The target is a DUF1433 domain-containing protein from Listeria booriae, and the sequence here may be just one domain of it. The site was a helical surface and the strand beside it, and the binder was a 121-residue nanobody.

Target sequence: MHNKNVEEEAYWDKQKERITLFLKYNYEGVDKITFEDTYKLPTGTVGIDGYVNDDKELDFSADIDSGMNFEAGGSTSAKLADMSKKEYRVKKKTVSDILKENNSINN

Starting nanobody: QVQLQESGGGLVQAGGSLRLSCAASRSVSDFLLTNWYRQPPGMQRELVATITLSGNLVYADSVKGRFTISRDRARNTVYLQMNSLKPEDTGVYYCNAELNLKGSTEVDSYWGQGTQVTVSS

Here is the predicted structure of the unmutated complex.
């Protein structure tokens, strides 16, 4: 039996896992992440809003291109952007880059 | 509410090995991420290793090839195997879990109290 609600829950569980890894890897001081509402844009982009450390001024939107998994898309508030690790201030590592760099070393 | 308890820290000479354990009061299969952090003396906590819900493993550059994170679902425990230890690995090691309960809109973060690792030259 095919259950679309189960597939949608699994999709967002996977994206939340990717977004959480992205935030913790690219930013310093990210202790807690709160995901809010999902959204879908007319272009087919989907996403999820959230904030970190119980501080709604440390907010983000994570955008995911149609048919893809989360990588690095979306935006952060200026306050959250100030928490970027020094080496990732200009360019964040995508989730795929994070995983590739770790897998390459262990192969 | 989740409780995390680290154990296995201690004093070890350089080149030695140590295995840290993080016992959880809840199934480790529910954790979106389980992380090991360390705090060297006088410095900020830094991420050391991550195991994700889907089984991906991520390591800090400074520990790649020497440390291995693993998960034992039957014992509700996540491990950090630390080989080829160096004095710069000295610090308090913390277990951290990110939990997204079914039906919840929030990811809750839980921390253990830490276990001391001291690597002597």

Every structure and binding effect described here was computed, not measured. Numbering runs sequentially along each chain, without an antibody scheme, and each candidate was compared with the working design, meaning the best one up to that point.

At the start, the nanobody's CDR1 and CDR2 lay against the target helix carrying Glu17, Thr20, Leu21 and Lys24, with CDR2 also reaching target Leu99 and Asn102. CDR3 paired with the target strand from Lys32 to Phe35.

With tyrosine 59 to asparagine, in CDR2, predicted binding improved. The tyrosine's backbone had hydrogen-bonded to target Asn102, whereas the asparagine only brushed Asn102 and Tyr25. Binder Asn96 lost its hydrogen bond to target Lys24, but binder Leu47 now packed on that lysine, and binder Thr50 packed against and hydrogen-bonded to target Tyr25. The smaller side chain may have let its neighbours settle closer. The mutation was kept.

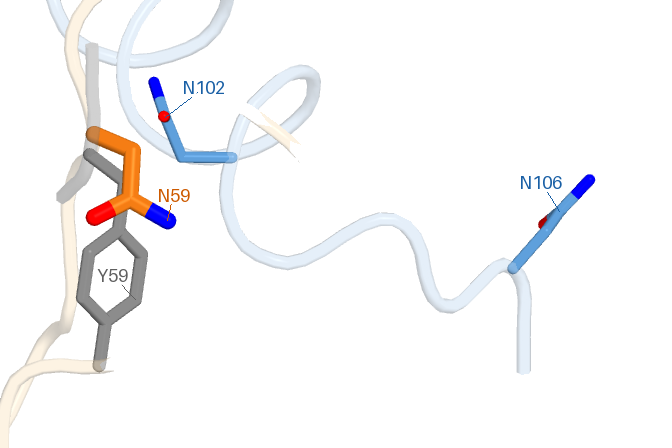
Tyrosine 59 to asparagine near target Asn102 and Asn106, with the old side chain gray, the new one orange and target residues blue. Only one of the repeated predictions is pictured each time, with dashes for its possible hydrogen bonds; a bond that most other predictions lack is treated as absent in the text.

Next came leucine 53 to lysine, also in CDR2, and predicted affinity rose. Both side chains only grazed target Glu17, so direct contacts did not explain the gain. A positive charge near that glutamate may have helped at a distance. The lysine was carried forward.

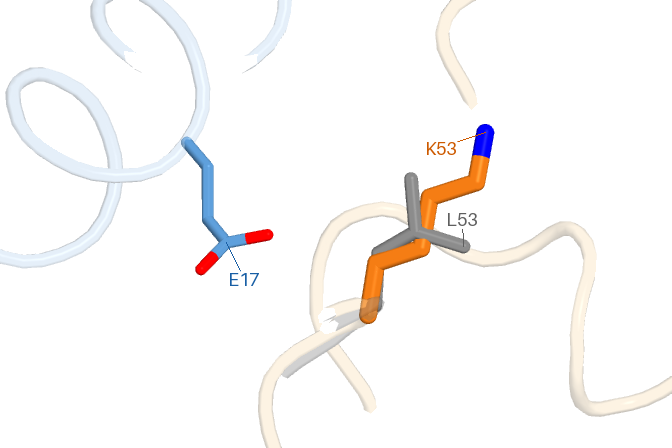
Leucine 53 to lysine, with target Glu17.

Against the working design, glutamate 98 to aspartate in CDR3 was predicted to make a better binder. The shorter acid preserved the packing and salt bridge with target Lys24. That lysine traded its hydrogen bond with binder Tyr37 for one with Asn96, and binder Ser109 gained packing on target Asp31. Aspartate perhaps held the lysine in a more favorable position, and it joined the working design.

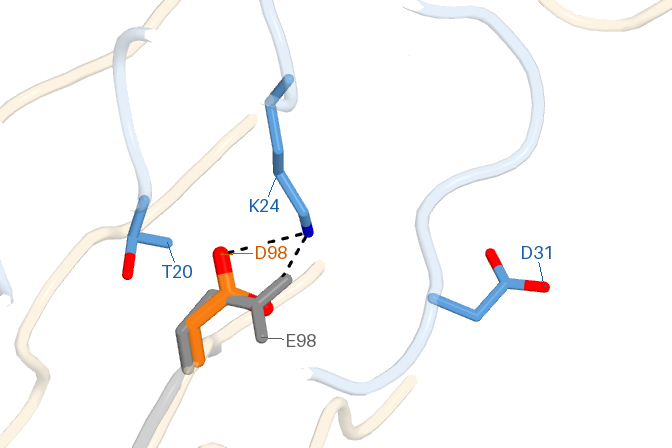
Glutamate 98 to aspartate, with target Thr20, Lys24 and Asp31.

Changing leucine 32 to phenylalanine in CDR1 was expected to leave an about equally good binder. Leucine had rested on target Glu17 and Thr20, while the ring rested on Lys16 and Glu17. The carbon stems of those charged residues apparently offered a comparable surface for a large nonpolar group. Leucine stayed.

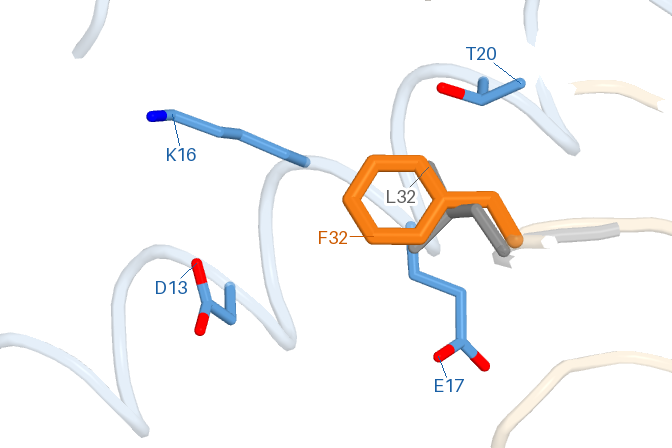
Leucine 32 to phenylalanine, with target Asp13, Lys16, Glu17 and Thr20.

With lysine 53 to glutamate, predicted binding suffered. The new residue made a backbone hydrogen bond to target Glu17, which lysine had hardly reached, but it also brought a negative charge close to that acid. Binder Thr52 lost its own hydrogen bond to Glu17. Repulsion was a plausible cause, and lysine was retained.

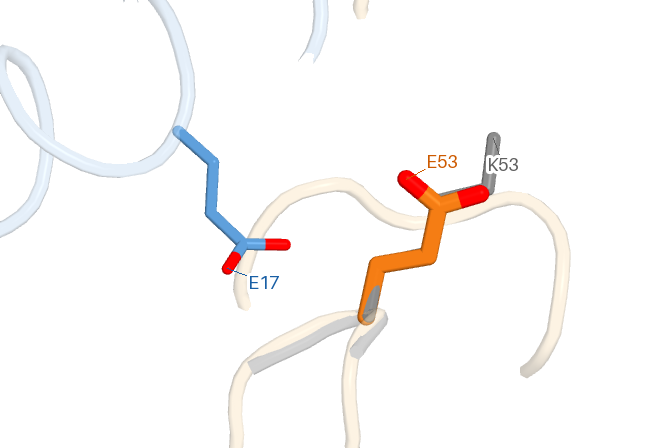
Lysine 53 to glutamate, with target Glu17.

At the same position, lysine 53 to tyrosine lowered predicted affinity sharply. Tyrosine made as little contact with target Glu17 as lysine had, and the hydrogen bond from binder Thr52 again disappeared. Losing the charge seemed an incomplete explanation, since even glutamate had cost less. The bulky ring may have disturbed the loop, and it was dropped.

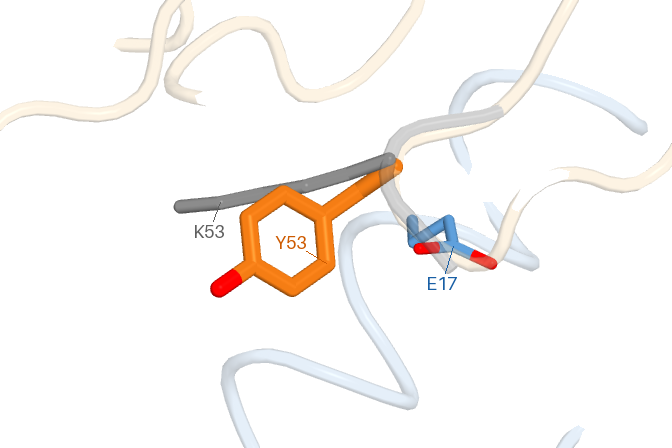
Lysine 53 to tyrosine, with target Glu17.

Relative to the working design, leucine 33 to lysine in CDR1 was predicted to give a far poorer binder. Leucine had packed on target Thr20 and Leu21. The variant could not be placed reliably on the target, so there were no new contacts to read. A charge probably fitted badly on this largely nonpolar patch, and leucine remained.

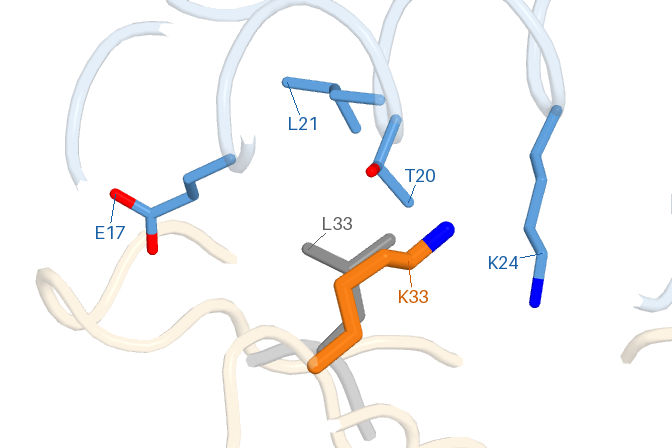
Leucine 33 to lysine, with target Glu17, Thr20, Leu21 and Lys24.

Swapping leucine 57 to phenylalanine in CDR2 left the expected binding about the same. Packing on target Asn106 gave way to packing and a backbone hydrogen bond with Asn102. This looked like an even exchange, and the working design did not change.

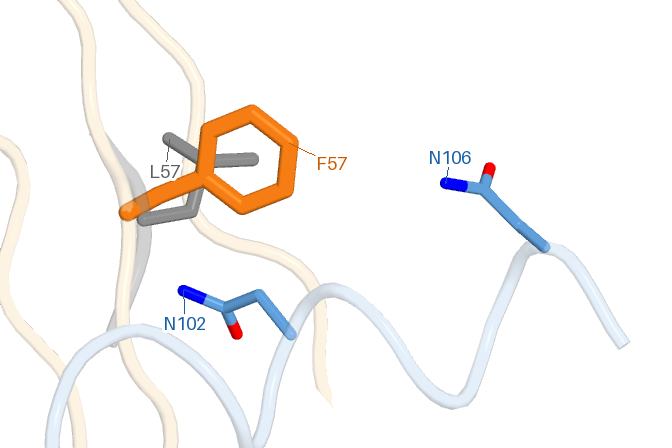
Leucine 57 to phenylalanine, with target Asn102 and Asn106.

With leucine 32 to asparagine, predicted binding suffered badly. Asparagine packed on target Glu17 and hydrogen-bonded to it, but gave up leucine's contact with Thr20. Meanwhile, binder Thr52 lost its hold on Glu17, and Ser54 lost its backbone hydrogen bond there. The new polar group may have competed with CDR2 for the same glutamate. It was not kept.

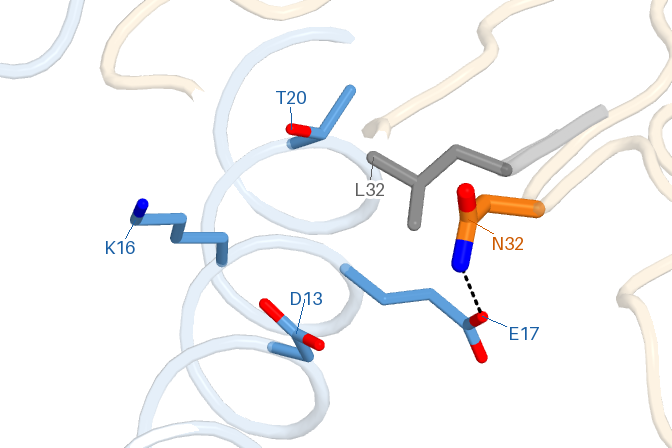
Leucine 32 to asparagine, with target Asp13, Lys16, Glu17 and Thr20.

Then came leucine 33 to serine, and predicted affinity fell steeply. Where leucine had covered target Thr20 and Leu21, serine just skimmed Thr20. Binder Glu106 also lost its salt bridge to target Lys32. Serine was probably too small and polar to fill the space, so leucine stayed.

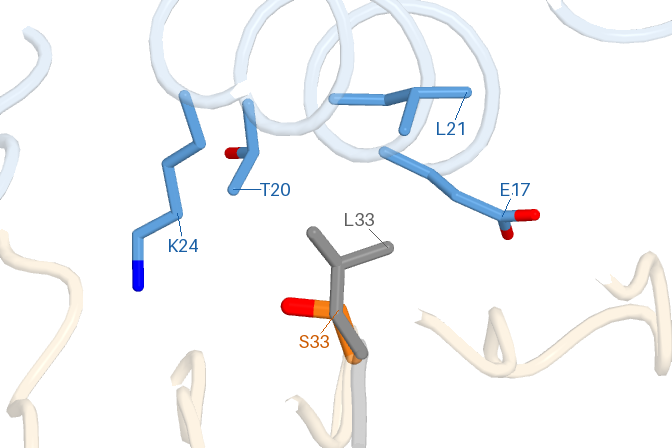
Leucine 33 to serine, with target Glu17, Thr20, Leu21 and Lys24.

Against the working design, aspartate 98 to isoleucine was predicted to make a poorer binder. Isoleucine still packed on target Lys24 but could not form the salt bridge. Binder Tyr37 replaced Asn96 as a hydrogen-bond partner of that lysine, and the salt bridge from binder Asp108 to target Lys32 was lost. Packing alone apparently could not replace the acid, which was retained.

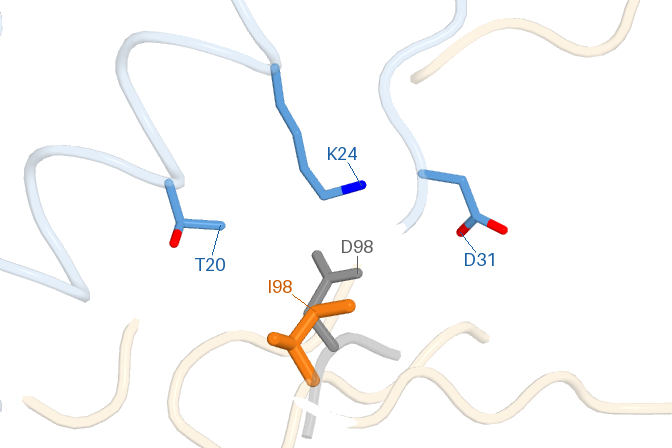
Aspartate 98 to isoleucine, with target Thr20, Lys24 and Asp31.

Changing leucine 33 to asparagine was expected to leave a much weaker binder. Although close to leucine in size, asparagine made only glancing contact with target Glu17, Thr20 and Leu21, and the neighbouring binder Leu32 lost its packing on Thr20. That suggested the patch needed nonpolar character as well as volume. The candidate was set aside.

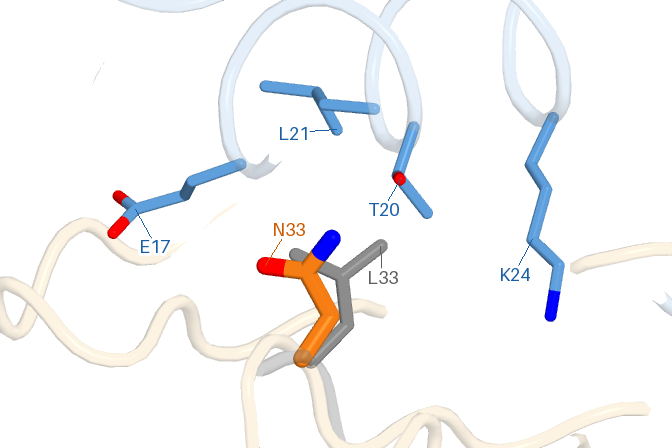
Leucine 33 to asparagine, with target Glu17, Thr20, Leu21 and Lys24.

With serine 109 to glutamate, in CDR3, predicted binding deteriorated greatly. Serine had hydrogen-bonded to target Lys24 and to the backbone of Asp31, while also packing on that aspartate. No dependable binding arrangement emerged for the variant. A longer, negative side chain may have been both crowded and repelled by Asp31, and serine was kept.

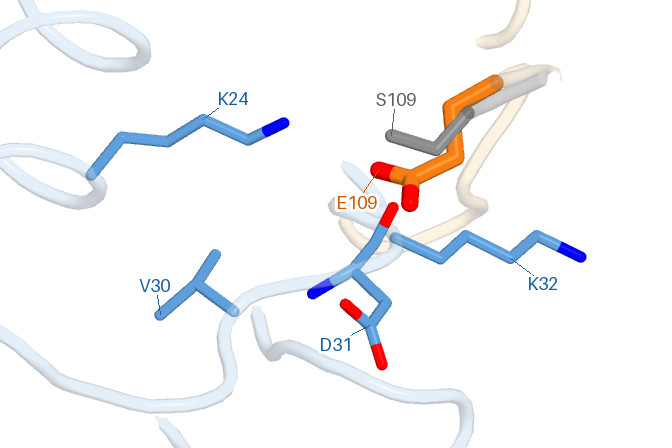
Serine 109 to glutamate, overlaid on the earlier design's pose, with target Lys24, Val30, Asp31 and Lys32.

Next was threonine 52 to valine in CDR2, and predicted affinity declined. Valine has nearly the same shape but lacks the hydroxyl. It kept the packing on target Leu21 while losing both packing and hydrogen bonding with Glu17, and binder Ser54 let go of Glu17 too. The hydroxyl seemed to help organize the loop around that acid, so threonine remained.

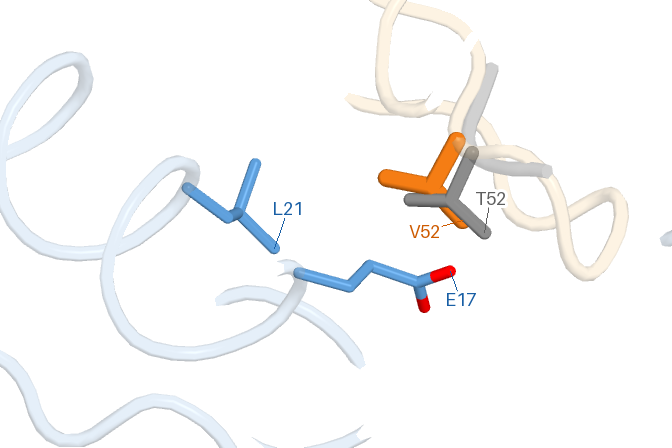
Threonine 52 to valine, with target Glu17 and Leu21.

Compared with the working design, leucine 32 to isoleucine was predicted to bind less well. Isoleucine held on to target Thr20 but no longer packed on Glu17, which both leucine and phenylalanine had reached. Branching nearer the backbone may have given it the wrong shape, despite its nonpolar chemistry. It was not adopted.

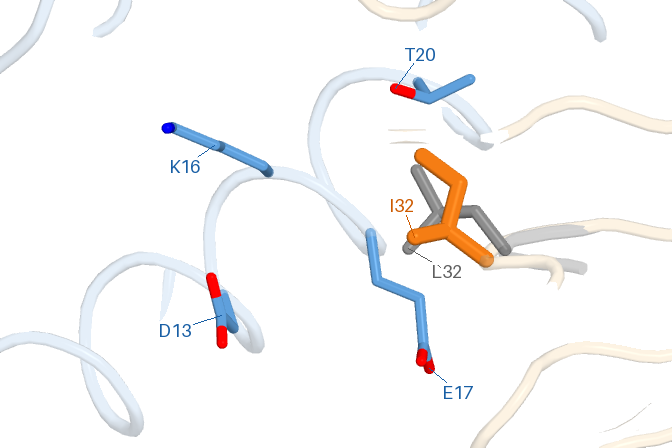
Leucine 32 to isoleucine, with target Asp13, Lys16, Glu17 and Thr20.

Swapping leucine 33 to tyrosine was expected to weaken binding severely. Tyrosine packed on target Thr20 and Lys24 and hydrogen-bonded to the backbone of target Ile33, but lost Leu21. The nanobody shifted on the target, and binder Val58 came away from target Leu21 and Ile98. The ring was probably too large for the original fit, and leucine stayed.

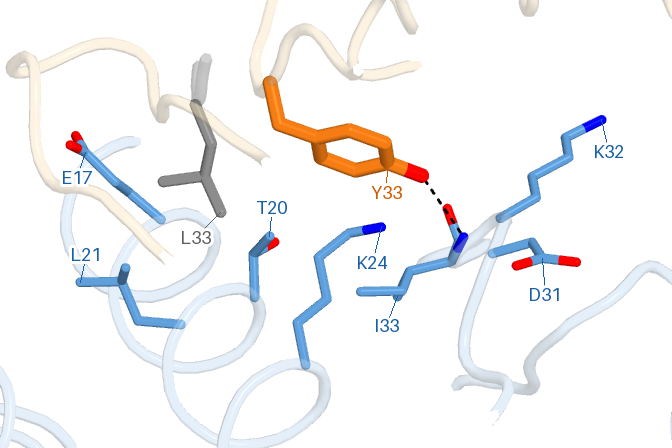
Leucine 33 to tyrosine, with target Glu17, Thr20, Leu21, Lys24, Asp31, Lys32 and Ile33.

With asparagine 100 to glutamine, in CDR3, predicted binding improved. Asparagine had lightly touched target Lys16, and the longer glutamine lightly touched both Lys16 and Phe35. Binder Asp98 lost its packing on target Lys24 but kept the salt bridge. These small changes did not clearly account for the gain. The mutation was carried forward.

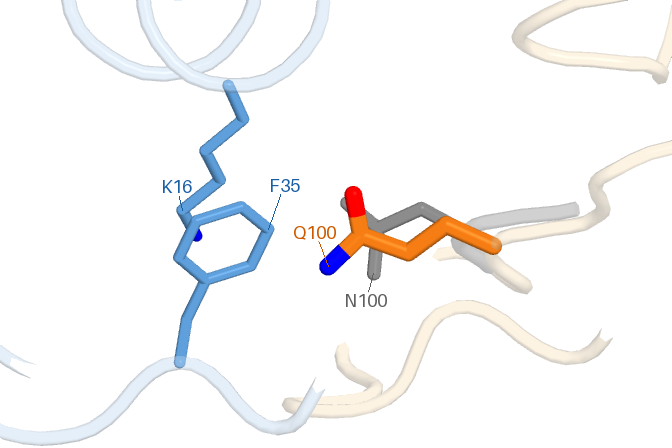
Asparagine 100 to glutamine, with target Lys16 and Phe35.

After that came leucine 32 to glycine, and predicted affinity dropped a long way. Without a side chain, the position lost its packing on target Glu17 and Thr20 and scarcely contacted Glu17 at all. Binder Leu47 also lost packing on target Tyr25, as did Thr50 on target Leu21. The empty space and added loop flexibility may have loosened the wider interface. Leucine was retained.

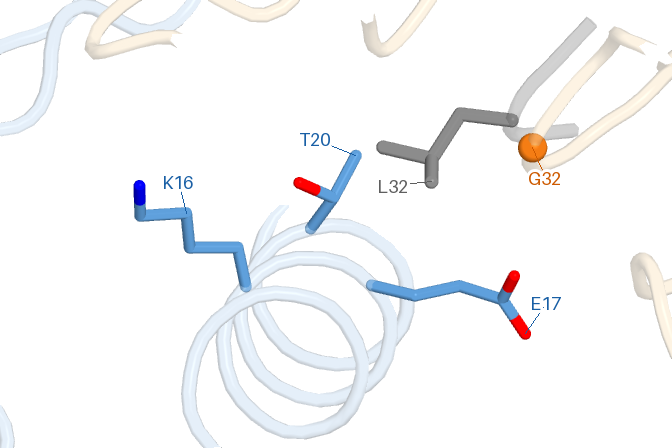
Leucine 32 to glycine, with target Lys16, Glu17 and Thr20.

Against the working design, threonine 50 to glutamate in CDR2 was predicted to make a far poorer binder. Threonine had nestled against target Leu21 and Tyr25 and hydrogen-bonded to the tyrosine. The variant's position on the target was too uncertain to interpret, though a long, charged side chain would plausibly fit poorly against that hydrophobic pair. Threonine stayed.

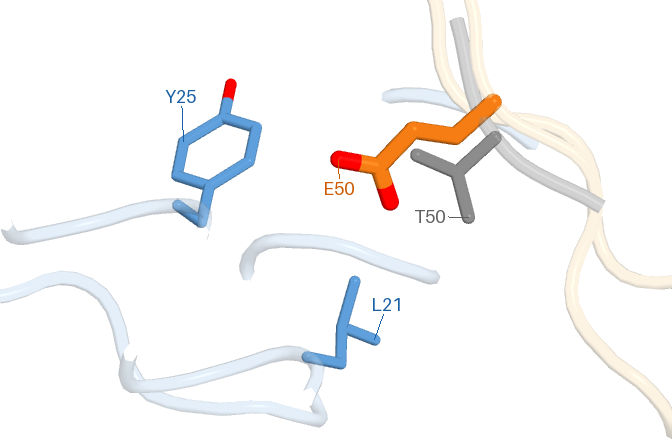
Threonine 50 to glutamate, with target Leu21 and Tyr25.

The best design overall combined tyrosine 59 to asparagine, leucine 53 to lysine, glutamate 98 to aspartate and asparagine 100 to glutamine. It was predicted to bind far better than the starting nanobody, with a confidently modelled interface in which binder Asn59 now packed on target Asn102 and made a backbone hydrogen bond to it.

Final sequence: QVQLQESGGGLVQAGGSLRLSCAASRSVSDFLLTNWYRQPPGMQRELVATITKSGNLVNADSVKGRFTISRDRARNTVYLQMNSLKPEDTGVYYCNADLQLKGSTEVDSYWGQGTQVTVSS

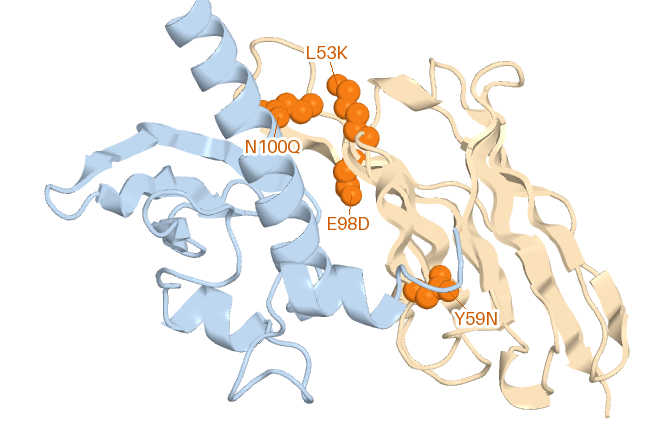
The final complex, with the target pale blue, the binder pale orange and the side chains that differ from the start as orange spheres.

For this target, the predictions favored nonpolar cover on the helix with well-placed polar partners around it. Binder position 33 needed leucine over target Thr20 and Leu21, since charged, polar and aromatic replacements all fared much worse. Binder position 32 took a sizeable nonpolar side chain that reached target Glu17, either leucine or phenylalanine. Binder Thr50 and Val58 covered target Leu21 and Tyr25, while the CDR3 backbone at 105 and 107 paired with the target strand.

Among the polar contacts, the predictions favored binder Thr52 and Ser54 hydrogen-bonding to target Glu17, with lysine nearby at 53. Target Lys24 was best served by aspartate at binder position 98, supported by Asn96 and Ser109. Asparagine at binder position 59 and glutamine at 100 were also preferred, for less certain reasons. The binder changes to avoid were glutamate at 50, 53 or 109, tyrosine at 33 or 53, asparagine, glycine or isoleucine at 32, and removal of the hydroxyl at 52 or the acid at 98.